# Side-chain replacements in a minibinder against an Aspergillus jacalin-type lectin domain

Target sequence: MAGIQDYAPDGPYGGNGGSAYDARDNEHKIQRIETWEAAWQGQNPVLGAIKFQFDDDTCSGRVGGNDPQIDYYPKTPFVFEDGEKIDSMTVYSGDFINGFKFHTTRNNEFQVGGTDGPNDVQNLGNGEWAGATGRDNIHGADAVVDSMILYFNDKI

Starting binder sequence: NAPSAEMLAAFGRLVELYQEVRAKGVDTERARRLLEEIWPILEKAVAEGEMTVKELAELNRLLDELQEEIRAN

Structure prediction before any mutation:
């Protein structure tokens, strides 16, 4: 029998709203991450949207909100260097994905959104993030990323 | 279908148990097989936004077995 799956999944984090998305790649790791925060008055920001570019130059498409009544604030994209891997990560979640942060083997850091509801990612596979699945709302008052399962490459 | 609150509680329970697996360094064949059985159920539930009562019962049974394996190691 073959061994464990090629992915190292972690989660699920977040709530059950919205509809399904699948923003992972079976053969390629993420090279570039674009994120947008969304914020409501009196509240900390959450993960409004996210988009992955994989190392074969394909993209996941935008996951999360795109509603004209919500302000989305793009962060500077994170670009992995050759051989750069995630060596720690925290996902912040409640009814939505509030945010996440990670640290890399090149001593780089990235953070988006708020920090309520911390969950340390326990299964980072080989440190190569390969995307996410979960639920999101594109439109409406809760047009954000609702939930995520994270997938890391588990091959040597 | 099972109530959403019970489904989400099972999701949170897996997150906590997996933290324990890693903190204690549990790396048994049984723990690995349990996780391989658990993940397809969770992925389907997330994709559909719901679970049947039977699926939730099976998930909870597997989580109980994973907890037993953690405690035994």
């Amino acid at each position: 029998m073959a061994g464990i799956q090629d992915y190292a999944p972690d989660g699920p984090y977040g709530g059950n709203g919205g509809s399904a998305y699948d923003a992972r790649d079976n053969e390629h790791k993420i090279q570039r991450i674009e994120t947008w925060e969304a914020a409501w008055q009196g509240q900390n920001p959450v993960l409004g949207a996210i988009k992955f570019q994989f190392d074969d130059d394909t993209c996941s498409g935008r996951v999360g909100g795109n509603d004209p009544q919500i302000d989305y604030y793009p962060k500077t994209p994170f670009v992995f260097e050759d051989g750069e891997k995630i060596d720690s990560m925290t996902v912040y979640s409640g009814d939505f994905i509030n945010g996440f942060k990670f640290h890399t083997t090149r001593n780089n850091e990235f953070q988006v959104g708020g920090t309520d509801g911390p969950n340390d990612v326990q299964n980072l596979g080989n440190g190569e993030w390969a995307g996410a699945t979960g639920r999101d709302n594109i439109h409406g008052a809760d047009a954000v990323v609702d939930s995520m399962i994270l997938y890391f490459n588990d091959k040597i | 279908n099972a109530p959403s609150a019970e489904m989400l509680a099972a999701f949170g329970r897996l997150v906590e148990l997996y933290q324990e697996v890693r903190a204690k360094g549990v790396d048994t064949e049984r723990a690995r097989r349990l996780l391989e059985e658990i993940w397809p159920i969770l992925e389907k539930a997330v994709a559909e936004g719901e679970m049947t009562v039977k699926e939730l019962a099976e998930l909870n049974r597997l989580l109980d077995e994973l907890q037993e394996e953690i405690r035994a190691n």

The target is a jacalin-type lectin domain-containing protein from Aspergillus, and the 73-residue binder meets it with two helices. The site centres on the target's Pro9 to Asn16, a strand running into a loop. Helix 1 of the binder also reaches target Gln122 and Asn123, while helix 2 reaches target Gly134, Arg135, Ile149 and Tyr151.

All structures and binding effects here are computed, not measured, and could be mistaken. Each round makes replacements in the best design so far, called the parent.

## Round 1: glutamate 36 to phenylalanine, glutamate 43 to tryptophan

Binder Glu36 only grazes target Met1, while binder Glu43 lies against target Tyr151 and hydrogen-bonds to it. For this double variant, the predicted strength of binding shrinks sharply. No reliable complex emerges. Two large aromatics may be hard to accommodate in place of acids, but their effects cannot be separated.

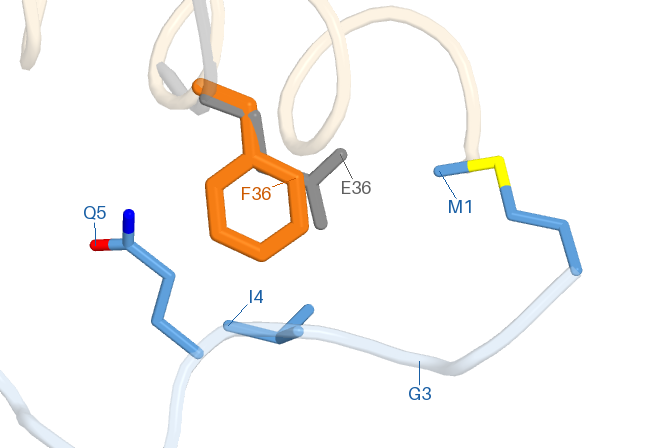
Glutamate 36 to phenylalanine, overlaid on the parent's pose near target Met1, Gly3, Ile4 and Gln5, with the old side chain gray, the new one orange and target residues blue. Throughout, dashed lines are the polar contacts of just the one model drawn; only those that persist from model to model count as bonds in the text.

## Round 2: valine 15 to phenylalanine

Binder Val15, in helix 1, rests on target Gly11 and Tyr13. Set against the parent, the phenylalanine variant is predicted to be far worse. Its placement is uncertain. Packing on a glycine means lying close to the backbone, which probably leaves too little room for a ring.

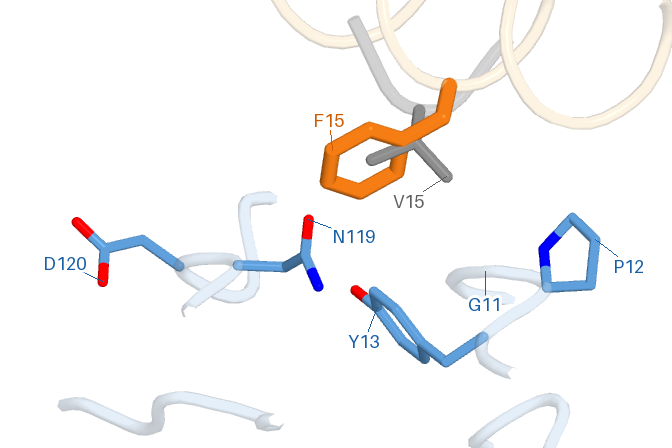
Valine 15 to phenylalanine, with target Gly11, Pro12, Tyr13, Asn119 and Asp120.

## Round 3: glutamine 19 to arginine

One helical turn along, binder Gln19 leans on target Gln122. All told, the arginine variant is expected to bind the target much more weakly. It has no dependable bound structure, though a longer, charged side chain may fit poorly against the target's neutral amide.

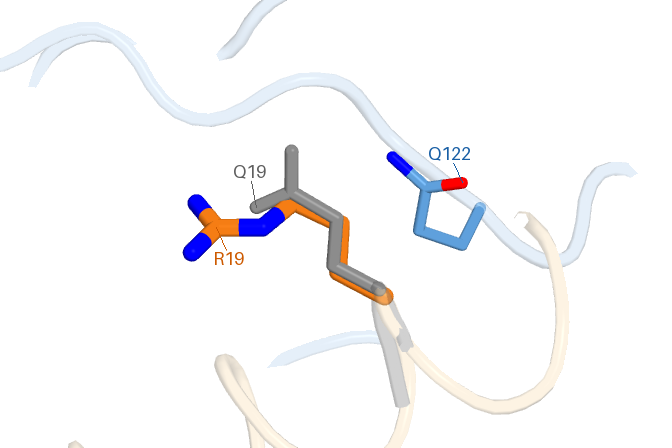
Glutamine 19 to arginine, overlaid on the parent's pose beside target Gln122.

## Round 4: glutamate 43 to methionine

Binder Glu43, the hydrogen-bond partner of target Tyr151, now changes alone. With methionine in place, the modelled binder appears to underperform the parent by a wide margin. No clear binding position is found, so this particular parent may rely on the polar contact to stay seated.

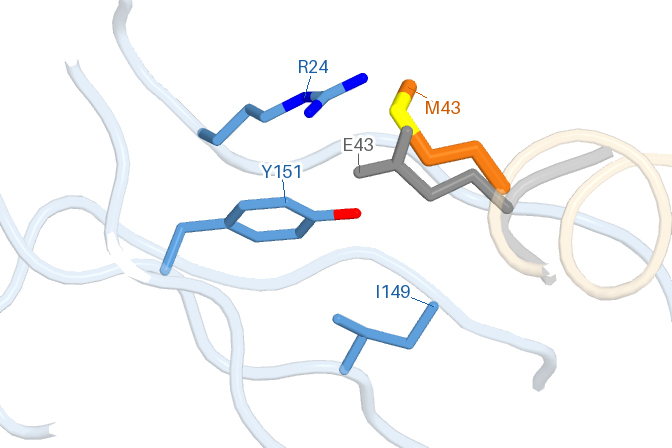
Glutamate 43 to methionine, overlaid on the parent's pose near target Arg24, Ile149 and Tyr151.

## Round 5: leucine 8 to glutamate

Binder Leu8, early in helix 1, covers Gly15 and Asn16 of the target loop. The binder with glutamate here falls far short of the parent in the prediction. Its contacts cannot be assigned. A plausible cost is stripping water from a carboxylate where neither target residue offers a countercharge.

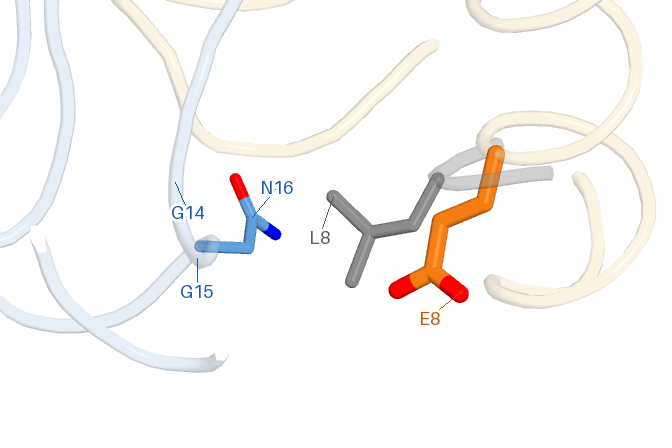
Leucine 8 to glutamate, with target Gly14, Gly15 and Asn16.

## Round 6: glutamate 43 to phenylalanine, alanine 47 to glutamine

In helix 2, binder Glu43 meets target Tyr151, and binder Ala47 hydrogen-bonds through its backbone to target Arg135. For the variant with both replacements, computed binding strength drops steeply. The complex is poorly defined. Losing the acid or adding bulk at either position could be responsible.

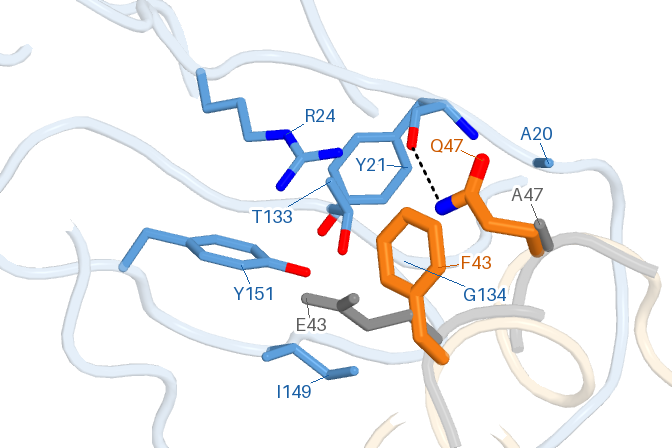
Glutamate 43 to phenylalanine and alanine 47 to glutamine, with target residues including Ala20, Arg24, Ile149 and Tyr151.

## Round 7: phenylalanine 11 to glycine, alanine 47 to valine

Binder Phe11 sits against target Pro12, and the backbone of binder Ala47 engages target Arg135. Compared with the parent, this pair of replacements is computed to be much worse. No trustworthy pose results. Glycine removes a packing ring, and both new residues favor helices less than the old ones, so either could contribute.

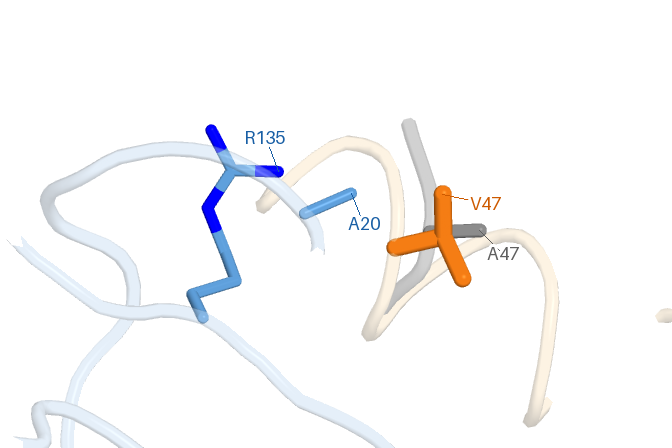
Alanine 47 to valine, with target Ala20 and Arg135.

## Round 8: arginine 32 to lysine, valine 46 to alanine

Binder Arg32 has no lasting contact with the target. Binder Val46 nestles among target Pro12, Gly134 and Ile149, its backbone hydrogen-bonded to target Arg135. All told, the variant is predicted to bind far more weakly. It cannot be placed with confidence. Lost hydrophobic packing at position 46 seems the likelier cause, although that replacement is not isolated.

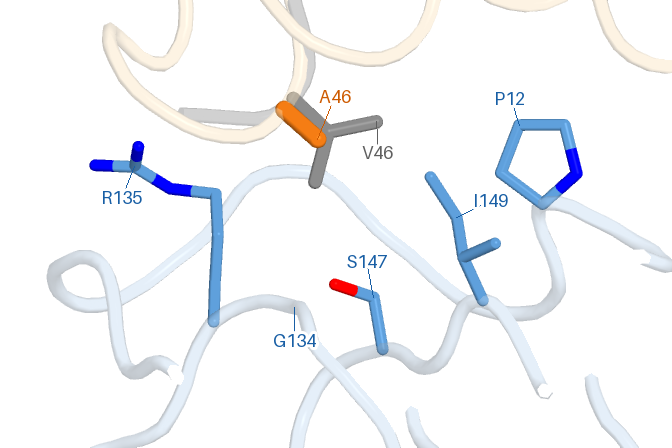
Valine 46 to alanine, overlaid on the parent's pose among target Pro12, Gly134, Arg135, Ser147 and Ile149.

## Round 9: leucine 42 to valine

Binder Leu42, in helix 2, also presses on target Pro12. With valine in place, the binder is predicted to outbind the parent by a wide margin. Val42 touches the same proline, so the contacts alone do not explain the gain. Perhaps the shorter side chain lets its neighbours settle more comfortably around that ring. This variant becomes the parent.

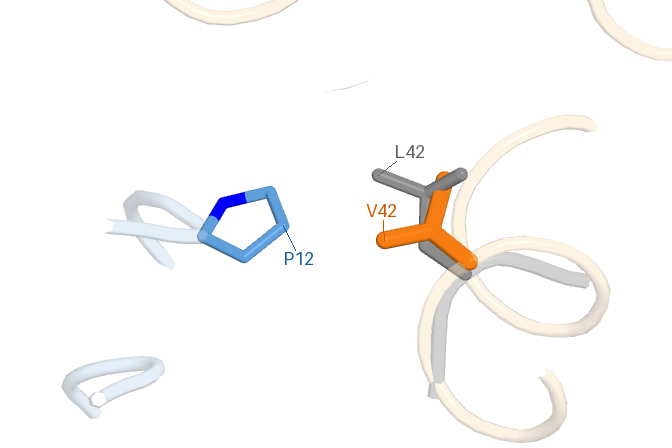
Leucine 42 to valine, with target Pro12.

## Round 10: tyrosine 18 to lysine

In the new parent, binder Tyr18 in helix 1 lies against target Gln122. The binder with lysine here is expected to underperform the parent badly. Its bound position is unresolved. A positive charge, one turn from the binder's own Arg22, may be unwelcome at this edge.

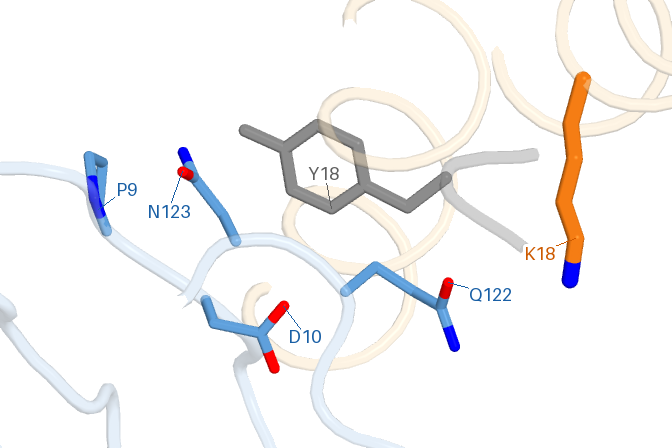
Tyrosine 18 to lysine, overlaid on the parent's pose near target Pro9, Asp10, Gln122 and Asn123.

## Round 11: glutamate 43 to methionine

Binder Glu43 still touches and hydrogen-bonds to target Tyr151 in the parent carrying Val42. For the methionine variant, the predicted strength of binding persists at about the same level. Met43 lies against target Pro9 and Tyr151, and this nonpolar contact may offset the missing hydrogen bond. The contrast with round 4 suggests that a better-seated binder depends less on that bond. The parent keeps Glu43.

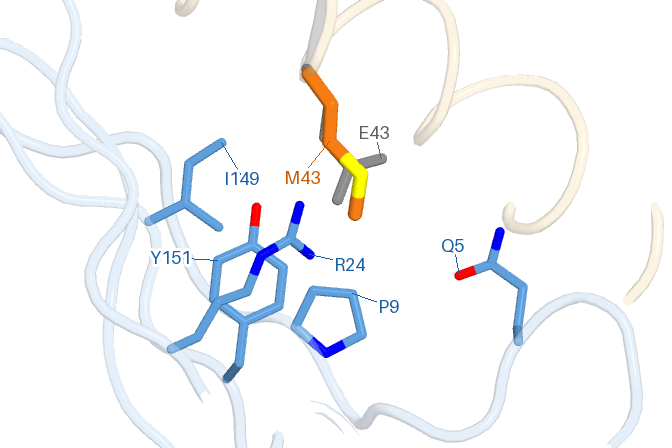
Glutamate 43 to methionine, with target Gln5, Pro9, Arg24, Ile149 and Tyr151.

## Round 12: phenylalanine 11 to isoleucine

Binder Phe11 is helix 1's contact with target Pro12. Relative to the parent, the isoleucine variant comes out far worse in the modelling. Ile11 still reaches the proline, but binder Leu8 loses target Gly15 and binder Trp39 loses target Ile149. Aromatic faces pair well with proline rings, and a branched substitute probably shifts how the binder sits.

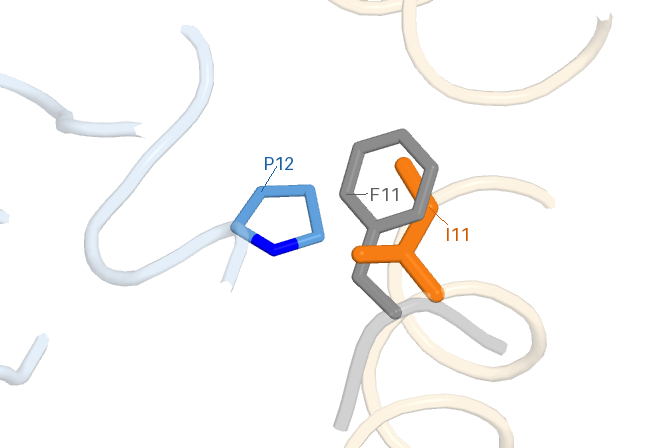
Phenylalanine 11 to isoleucine, with target Pro12.

## Round 13: tryptophan 39 to methionine

Binder Trp39, in helix 2, spreads over target Pro9, Asp10, Gly11, Pro12 and Ile149. All told, the methionine variant is computed to bind much more weakly. Met39 retains only target Pro9. Hydrogen bonds also disappear between binder Arg22 and the backbone of target Gln122, and between binder Ala47 and target Arg135. The broad indole seems to position both helices as a thin, flexible chain cannot.

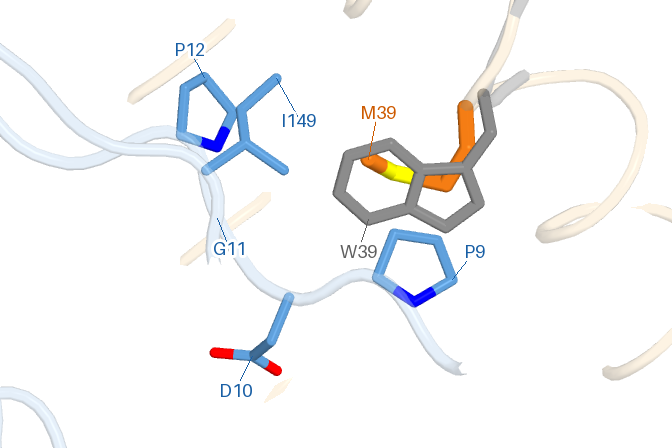
Tryptophan 39 to methionine, with target Pro9, Asp10, Gly11, Pro12 and Ile149.

## Round 14: tyrosine 18 to glutamine

Binder Tyr18 rests on target Gln122. With glutamine in place, the modelled binder appears to outbind the parent. Gln18 only brushes target Pro9, Gly11 and Gln122, so no firm new contact accounts for the gain. A smaller, neutral side chain may ease crowding without bringing lysine's charge. Gln18 is carried forward alongside Val42.

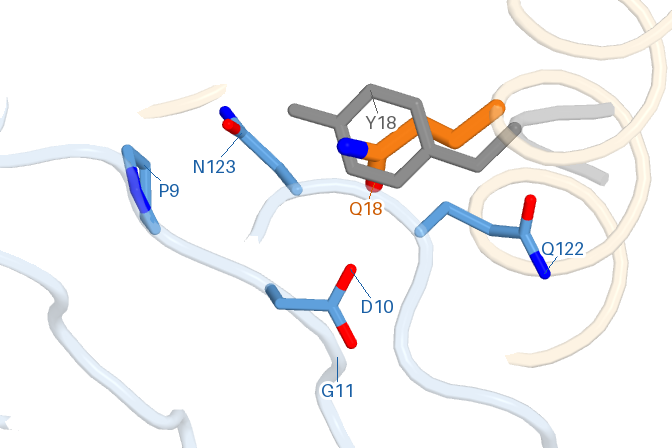
Tyrosine 18 to glutamine, with target Pro9, Asp10, Gly11, Gln122 and Asn123.

## Round 15: glutamate 48 to leucine

Binder Glu48, at the end of helix 2, makes only glancing contact with target Arg135. The binder with leucine here is predicted to fall well below the parent. No convincing complex forms, and so slight a contact hardly explains so large a loss. Longer-range attraction between the acid and the arginine may matter.

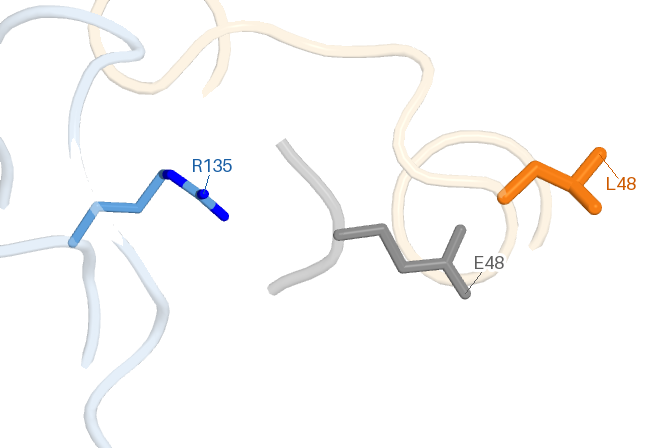
Glutamate 48 to leucine, overlaid on the parent's pose beside target Arg135.

## Round 16: glutamine 19 to threonine

Binder Gln19 continues to lie alongside target Gln122. For the threonine variant, the expected strength of binding shrinks greatly. Its pose is too uncertain to read. Threonine may be too short to keep the contact, and its branching near the backbone suits a helix poorly.

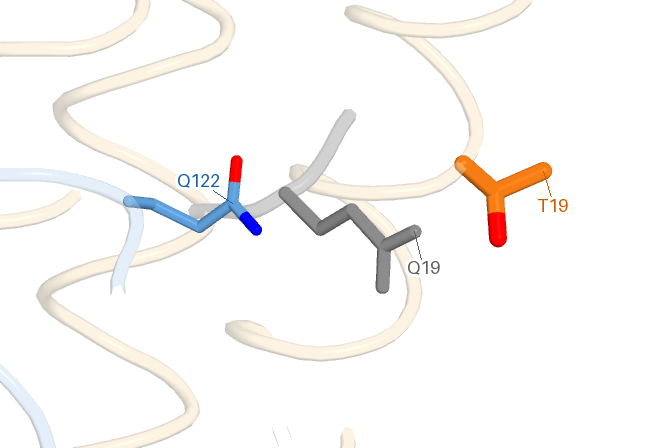
Glutamine 19 to threonine, overlaid on the parent's pose beside target Gln122.

## Round 17: leucine 8 to methionine, glutamate 36 to arginine

Binder Leu8 covers target Gly15 and Asn16, while binder Glu36 has no persistent target contact in this parent. Set against the parent, the double variant is predicted to bind better. Met8 keeps both loop contacts, Arg36 finds no steady partner, and binder Met7 no longer rests on target Asn16. Flexible, uncharged methionine may follow the loop more closely, or arginine may suit the target's overall negative charge, but neither can be credited alone. Both are kept.

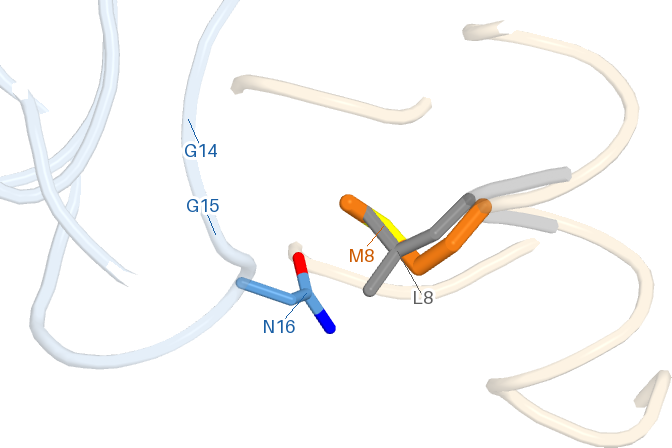
Leucine 8 to methionine, with target Gly14, Gly15 and Asn16.

## The design with Met8, Gln18, Arg36 and Val42

Best design overall: NAPSAEMMAAFGRLVELQQEVRAKGVDTERARRLLREIWPIVEKAVAEGEMTVKELAELNRLLDELQEEIRAN

This binder is predicted to bind far better than the start, and its interface is modelled with confidence. In that model, binder Glu43 forms a salt bridge with target Arg24 as well as its hydrogen bond to target Tyr151.

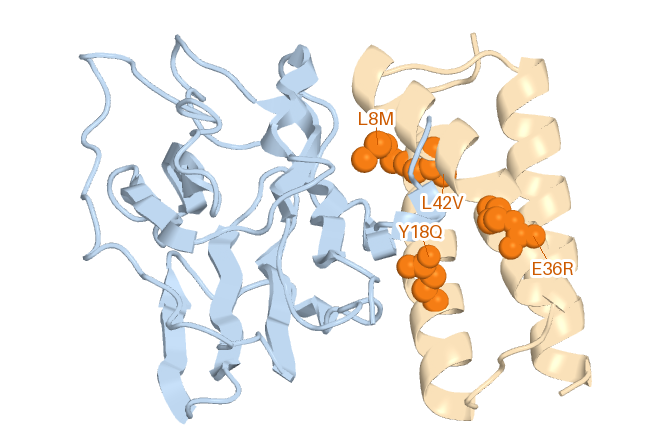
The whole final complex, with the target pale blue, the binder pale orange and the side chains that differ from the start as orange spheres.

## What this target wants from a binder

The predictions favor a closely fitted hydrophobic cluster around target Pro12, built from the binder's aromatic Phe11 and Trp39 and its compact Val42 and Val46. Along the rest of that target loop, they favor a small nonpolar side chain at binder position 15 and a longer uncharged one, methionine or leucine, at position 8.

The preferred rim is polar. Near target Gln122, that means glutamines at binder positions 18 and 19, with binder Arg22 bonding to the target backbone. Binder position 43 takes glutamate against target Tyr151, or methionine once Val42 is present, and position 48 favors glutamate over leucine near target Arg135. Backbone hydrogen bonds from binder Val46 and Ala47 to target Arg135, and from binder Gly49 to target Asn16, argue for preserving the shape of the end of helix 2.

On the binder, the predictions discourage removing the rings at 11 or 39, adding a ring at 15, placing an acid at 8 or lysine at 18, and exchanging Gln19 for arginine or threonine. Aromatics at 43, a smaller residue at 46 and larger ones at 47 also look risky, though that evidence comes only from paired replacements.